# Mutations in a minibinder against a Streptomyces acyl carrier protein

The starting design is a 67-residue minibinder that lays two helices against its target, an acyl carrier protein from Streptomyces.

Target sequence: MPHYRAKEDHREMQPMSDCYEALAYQLTHSFSIPRKKITPSATLDDVGLDSLGVVELFLSLQEIWGIPLDEGQVTPSLTIAQTATLIEKQLTAARGDTAP

Starting design: SPFLSEEGQREARKRYQLRRARRFLRRLYRLKSRLEARGDGRLTRELIRVTERLIAAVYVYMRRVQQ

Folding the sequences together gives this model.
């Protein structure tokens, strides 16, 4: 049996948190938010975004990934985990992929 | 000229917030125009709808700031 399957298994099933880490990267890189403030339960307000800042974040995500984000969810009270879930849902719908 | 009293700080913050919102609104309208010029797909139509809702959210923000 070839060993190449063991390498693919070590590459592991990607966790659903890839959207979370990409979002955290945007918050740190584009909005200058310290990484230590970025936790799943922190709200966008907790990390310093007001409602306009949330709109700016969603526009940036739309421009970077070409995804439509539901404006009805555009509030500073979203947690970072909830925001990542919105991104993931839209990416899944746009790509036709089901998260692994 | 305004001093940096609590009232002066609040008024300066309001002016900054409104300038920022107006600049961002122009960016959103430019994006919407570019998307409408493409006008050719389900994803593009959804992006236009989201952009329109973001524009509406900026107007709500501006009204709140002015209160």
């Amino acid at each position: 049996m070839p060993h190449y399957r063991a390498k693919e298994d070590h590459r592991e099933m990607q966790p659903m948190s890839d959207c979370y880490e990409a979002l955290a990267y945007q918050l740190t890189h584009s909005f200058s938010i310290p990484r230590k403030k970025i936790t799943p339960s922190a709200t966008l307000d907790d990390v310093g975004l007001d409602s306009l800042g949330v709109v700016e974040l969603f526009l940036s995500l739309q421009e970077i990934w070409g995804i439509p984000l539901d404006e009805g969810q555009v509030t500073p009270s979203l947690t970072i985990a909830q925001t990542a879930t919105l991104i993931e849902k839209q990416l899944t719908a746009a790509r036709g992929d089901t998260a692994p | 000229s305004p001093f940096l009293s609590e009232e002066g700080q609040r008024e300066a913050r309001k002016r900054y917030q409104l300038r920022r919102a107006r600049r961002f609104l122009r960016r959103l309208y430019r994006l919407k125009s570019r998307l409408e010029a493409r006008g050719d797909g389900r994803l593009t139509r959804e992006l236009i709808r989201v952009t329109e809702r973001l524009i509406a959210a900026v107007y709500v923000y501006m009204r709140r700031v002015q209160q």

On binder helix 1, R20 forms salt bridges with target D50 and E56, and R27 with target E63. Binder F24, L28, L54, V58 and Y61 cover a nonpolar patch of the target helix made of L52, V55 and L59. Helix 2 also reaches a target loop, where binder L43, E46, L47 and V50 gather around P68 and binder R53 pairs with E71.

Every structure and outcome described here is computed, and none is measured. Each step is compared with the parent sequence, the best design up to that point. Mutated positions always belong to the binder.

## Step 1: E to V at position 46, R to Y at position 53

Predicted binding is far weaker, and the variant finds no reliable placement. In the parent, E46 rests against target P68 and R53 pairs with target E71. Tyrosine cannot supply that positive charge, which may contribute.

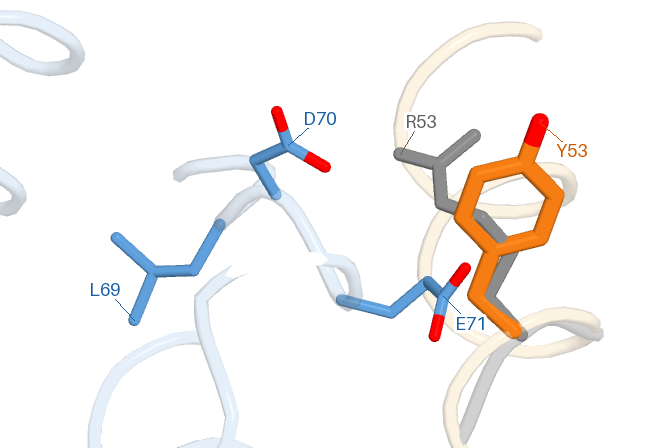
R to Y at position 53, overlaid on the parent pose near target L69, D70 and E71, with the old side chain gray, the new one orange and target residues blue. Only one of the repeated predictions is pictured each time, with dashes for its possible hydrogen bonds; the text goes by what most predictions agree on, which may be fewer bonds.

## Step 2: Q to F at position 17, R to T at position 64

This variant ranks far lower, with its position on the target uncertain. Q17 only grazes target L52 and R64 has no lasting partner, so the contacts do not explain the drop.

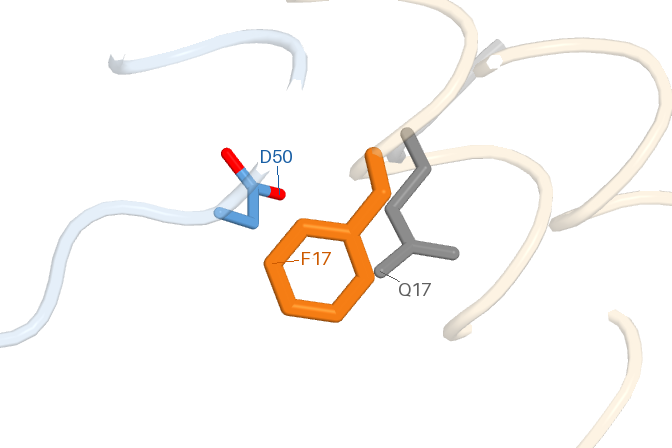
Q to F at position 17, overlaid on the parent pose near target D50.

## Step 3: R to F at position 20, L to D at position 47

The pair is predicted to be very damaging, leaving no dependable binding mode. Phenylalanine cannot keep the salt bridges from R20 to target D50 and E56. Aspartate puts a charge where L47 nestles against target Q62, I67 and P68. Either could be costly.

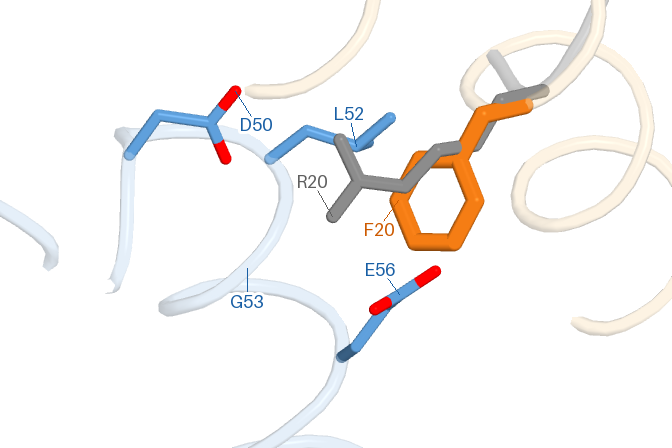
R to F at position 20, overlaid on the parent pose near target D50, L52, G53 and E56.

## Step 4: F to K at position 24, Y to M at position 61

The result is a much poorer predicted binder whose docking is unresolved. F24 covers target L52, V55, E56 and L59, a mostly nonpolar surface that probably suits lysine badly. Methionine also replaces the ring that lies against target L52.

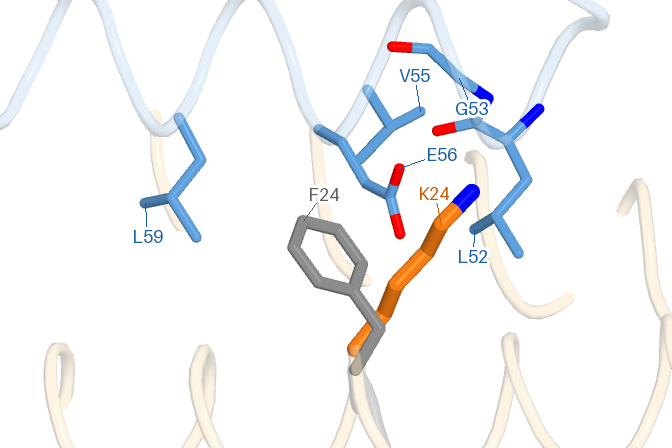
F to K at position 24, overlaid on the parent pose near target L52, G53, V55, E56 and L59.

## Step 5: E to I at position 46, R to K at position 53

The variant comes out far behind in the prediction and has no settled pose. Lysine keeps the charge facing target E71, so charge at position 53 is not enough to rescue this pair. Arginine's reach may matter, or a β-branched residue beside target P68 may suit the binder helix poorly.

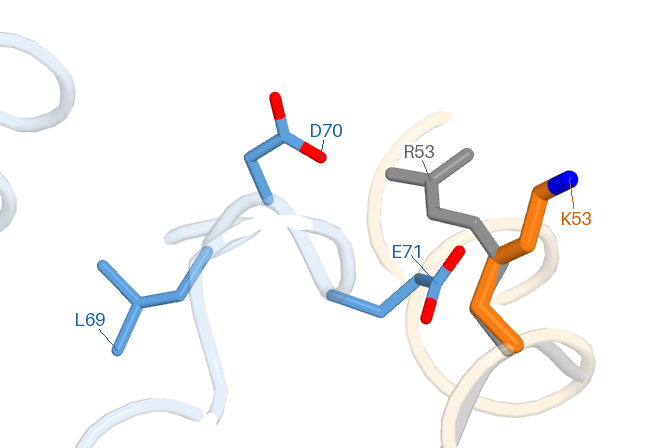
R to K at position 53, overlaid on the parent pose near target L69, D70 and E71.

## Step 6: A to E at position 57, Y to H at position 61

Predicted binding weakens sharply, and no trustworthy complex emerges. A57 just brushes target V55, and Y61 touches target L52. Both replacements bring more polarity to this nonpolar patch, a plausible cause.

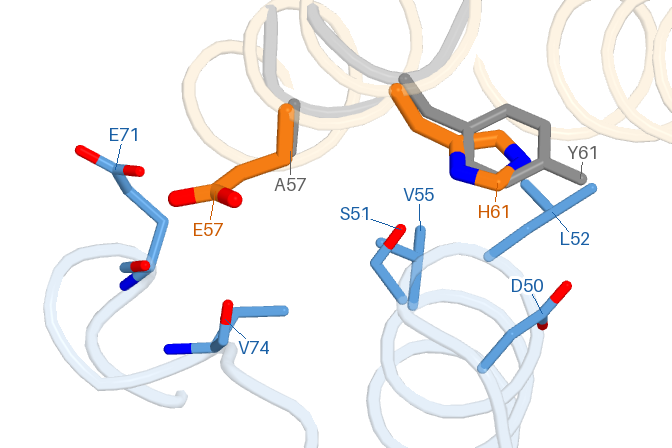
A to E at position 57 and Y to H at position 61, overlaid on the parent pose near target D50, S51, L52, V55, E71 and V74.

## Step 7: R to N at position 27, V to I at position 50

This design ranks much lower and cannot be placed with confidence. R27 lies along target L59 and pairs with E63, a dual role that short, neutral asparagine is unlikely to fill. Isoleucine adds bulk where V50 meets target P68 and L69.

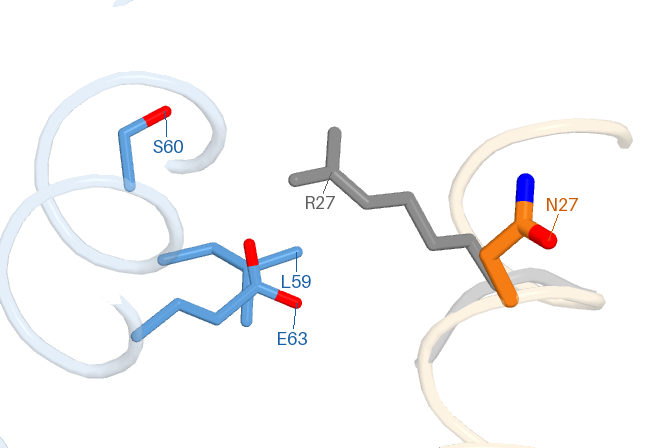
R to N at position 27, overlaid on the parent pose near target L59, S60 and E63.

## Step 8: F to L at position 24, Y to F at position 61

The variant is a far better predicted binder and becomes the parent sequence. L24 retains target L52, V55 and E56 but gives up L59, while F61 stays against L52. Binder A21 now touches target L52, and binder V50 and R53 reach target D70, the latter through a salt bridge.

Both new residues are hydrophobic. A smaller side chain at 24 and the loss of a hydroxyl at 61 may let the helices seat better, though the two effects cannot be separated.

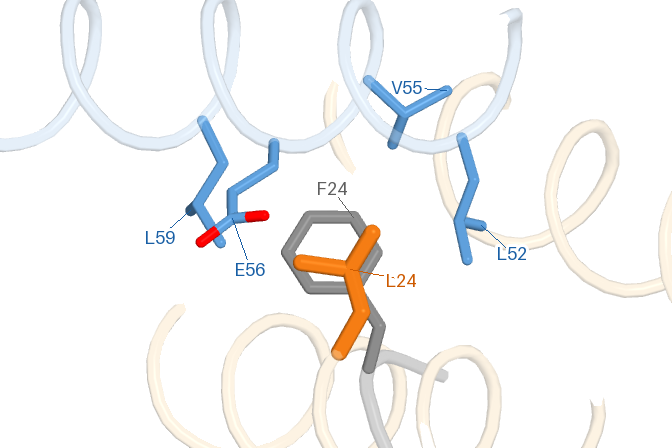
F to L at position 24, with target L52, V55, E56 and L59.

## Step 9: R to N at position 27, E to W at position 46

Against the new parent, predicted binding is much weaker and the pose is uncertain. In that parent, R27 pairs with target E56 and E63, hydrogen-bonds to S60 and lies along L59. Asparagine cannot form those salt bridges, and tryptophan may crowd target P68.

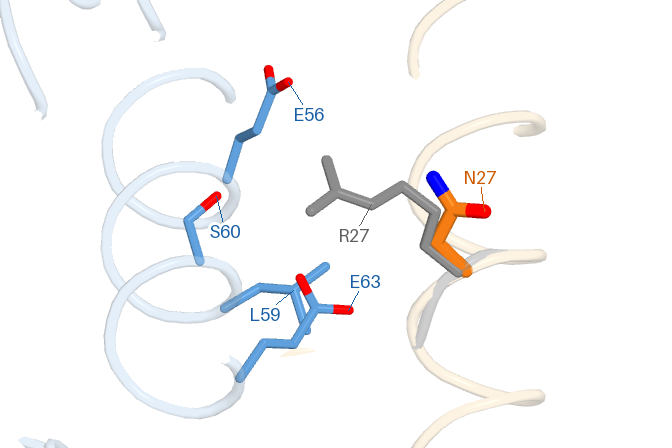
R to N at position 27, overlaid on the parent pose near target E56, L59, S60 and E63.

## Step 10: R to Y at position 20, R to V at position 27

These mutations are predicted to be severely damaging, with no clear docking arrangement. They remove the charges that pair with target D50, E56 and E63, probably leaving this acidic surface poorly matched.

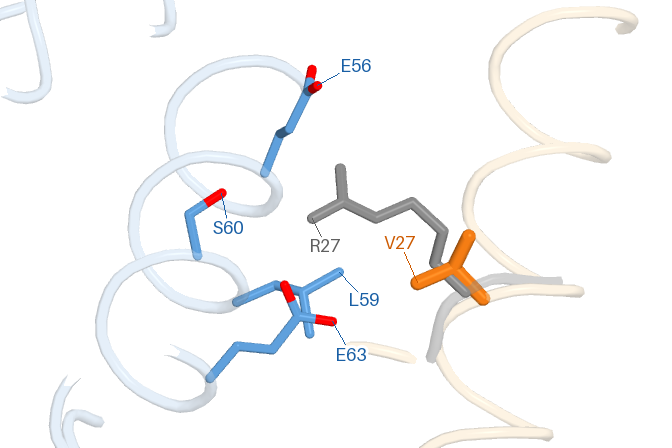
R to V at position 27, overlaid on the parent pose near target E56, L59, S60 and E63.

## Step 11: R to P at position 27, V to I at position 50

The design falls far behind in the prediction and lacks a credible placement. Proline removes the salt bridges of R27 and may also kink helix 1. The effect of isoleucine beside target P68, L69 and D70 remains unknown, since both its appearances coincide with losing R27.

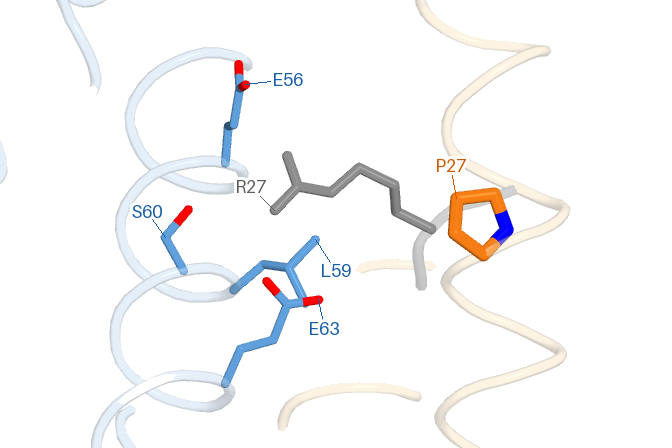
R to P at position 27, overlaid on the parent pose near target E56, L59, S60 and E63.

## Step 12: V to W at position 50, F to V at position 61

This variant ranks lower, though less drastically. W50 keeps target P68, L69 and D70 and adds a hydrogen bond to the L69 backbone, but binder R53 loses its salt bridge to D70. V61 still touches target L52, presumably covering less of it. The added bond does not make the pair an improvement.

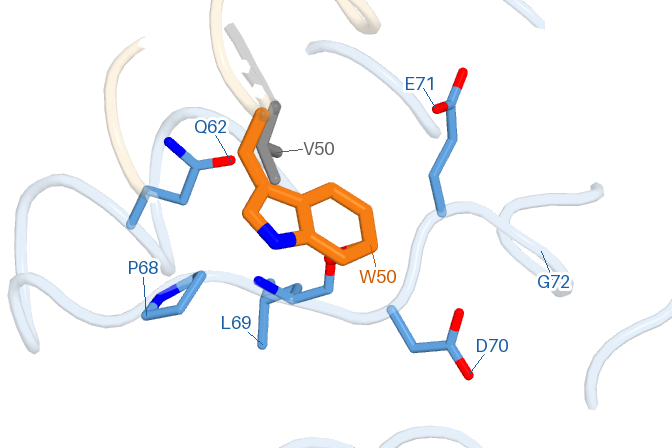
V to W at position 50, with target Q62, P68, L69, D70, E71 and G72.

## Step 13: L to R at position 24, R to Y at position 27

The outcome is a far poorer predicted binder with no reliable pose. Arginine brings charge to the site against target L52 and V55, while tyrosine removes it beside target E56 and E63. Both changes appear to mismatch the local chemistry.

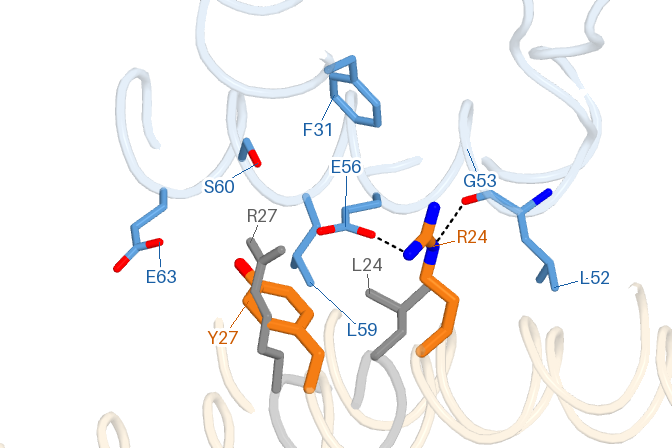
L to R at position 24 and R to Y at position 27, with target F31, L52, G53, E56, L59, S60 and E63.

## Step 14: A to K at position 21, L to F at position 28

Predicted binding is far weaker, and the complex is ill defined. A21 sits against target L52 and L28 against target L59. Both replacements are larger and could crowd the helices apart.

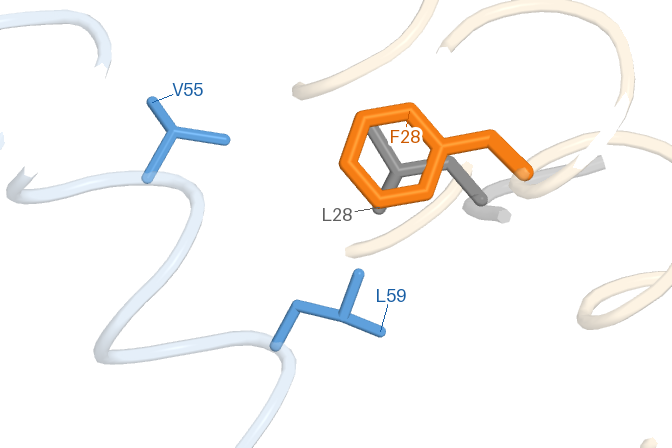
L to F at position 28, overlaid on the parent pose near target V55 and L59.

## Step 15: A to K at position 21, L to S at position 47

The variant ranks far lower. K21 still touches target L52, but S47 only skims target P68, where leucine also met Q62, G66 and I67. Binder L43 and E46 lose P68 too. New contacts from binder R20 to target E56 and binder F61 to target S51 do not compensate. The loosened hold on the loop is a likely cause, although lysine may share the blame.

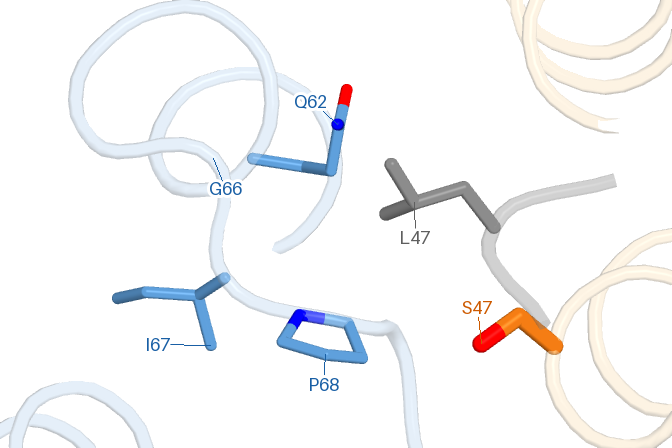
L to S at position 47, with target Q62, G66, I67 and P68.

## Step 16: L to Y at position 31, L to K at position 54

This pair comes out ahead in the prediction and is carried forward. Y31 extends the old contact with target L59 to Q62 and E63. Where L54 touched only target V55, K54 also runs along F58 and L59, hydrogen-bonds to Q62 and the L69 backbone, and forms a salt bridge with E71. Lysine seems to suit this site because its carbon chain crosses nonpolar surface while its charged tip finds polar partners.

Binder R34 gains a salt bridge to target E63, while binder L43 leaves P68 and binder V50 leaves D70. Neither mutation can be credited alone.

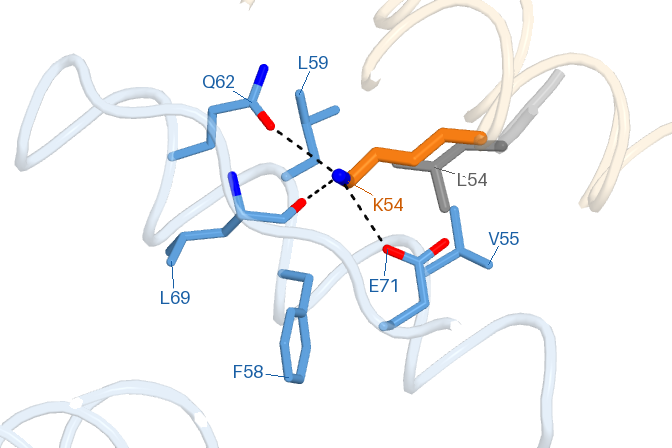
L to K at position 54, with target V55, F58, L59, Q62, L69 and E71.

## The final design

The best design carries L24 and F61 from step 8, and Y31 and K54 from step 16. It is a far better predicted binder than the starting design, with a confidently modelled interface.

Final design: SPFLSEEGQREARKRYQLRRARRLLRRLYRYKSRLEARGDGRLTRELIRVTERKIAAVYVFMRRVQQ

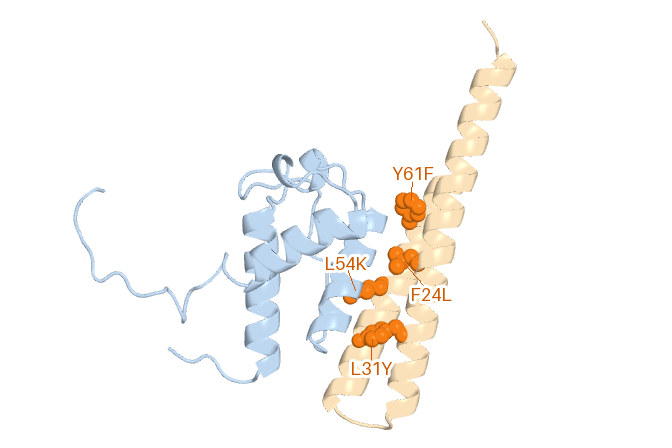
The final complex, with the target pale blue, the binder pale orange and side chains that differ from the start as orange spheres.

## What this target wants from a binder

Because mutations come in pairs, preferences at single positions are inferences. The predictions favor a hydrophobic center over target L52, V55 and L59, formed by binder A21, L24, L28, V58 and F61, with Y31 at its edge. They also favor L47 and a compact V50 against the target loop around P68, with E46 alongside and binder T51 hydrogen-bonding to target Q62.

Around this center, they favor long, positive side chains facing the target's acids: R20 for D50, R27 for E56 and E63, R34 for E63, R53 for D70, and K54 for E71.

They disfavor variants that replace R20, R27 or R53, put charge at 24, make 47 small and polar, or add bulk at 21, 28 or 50. Charge within the interface looks most useful where, as at position 54, its tip can reach polar partners.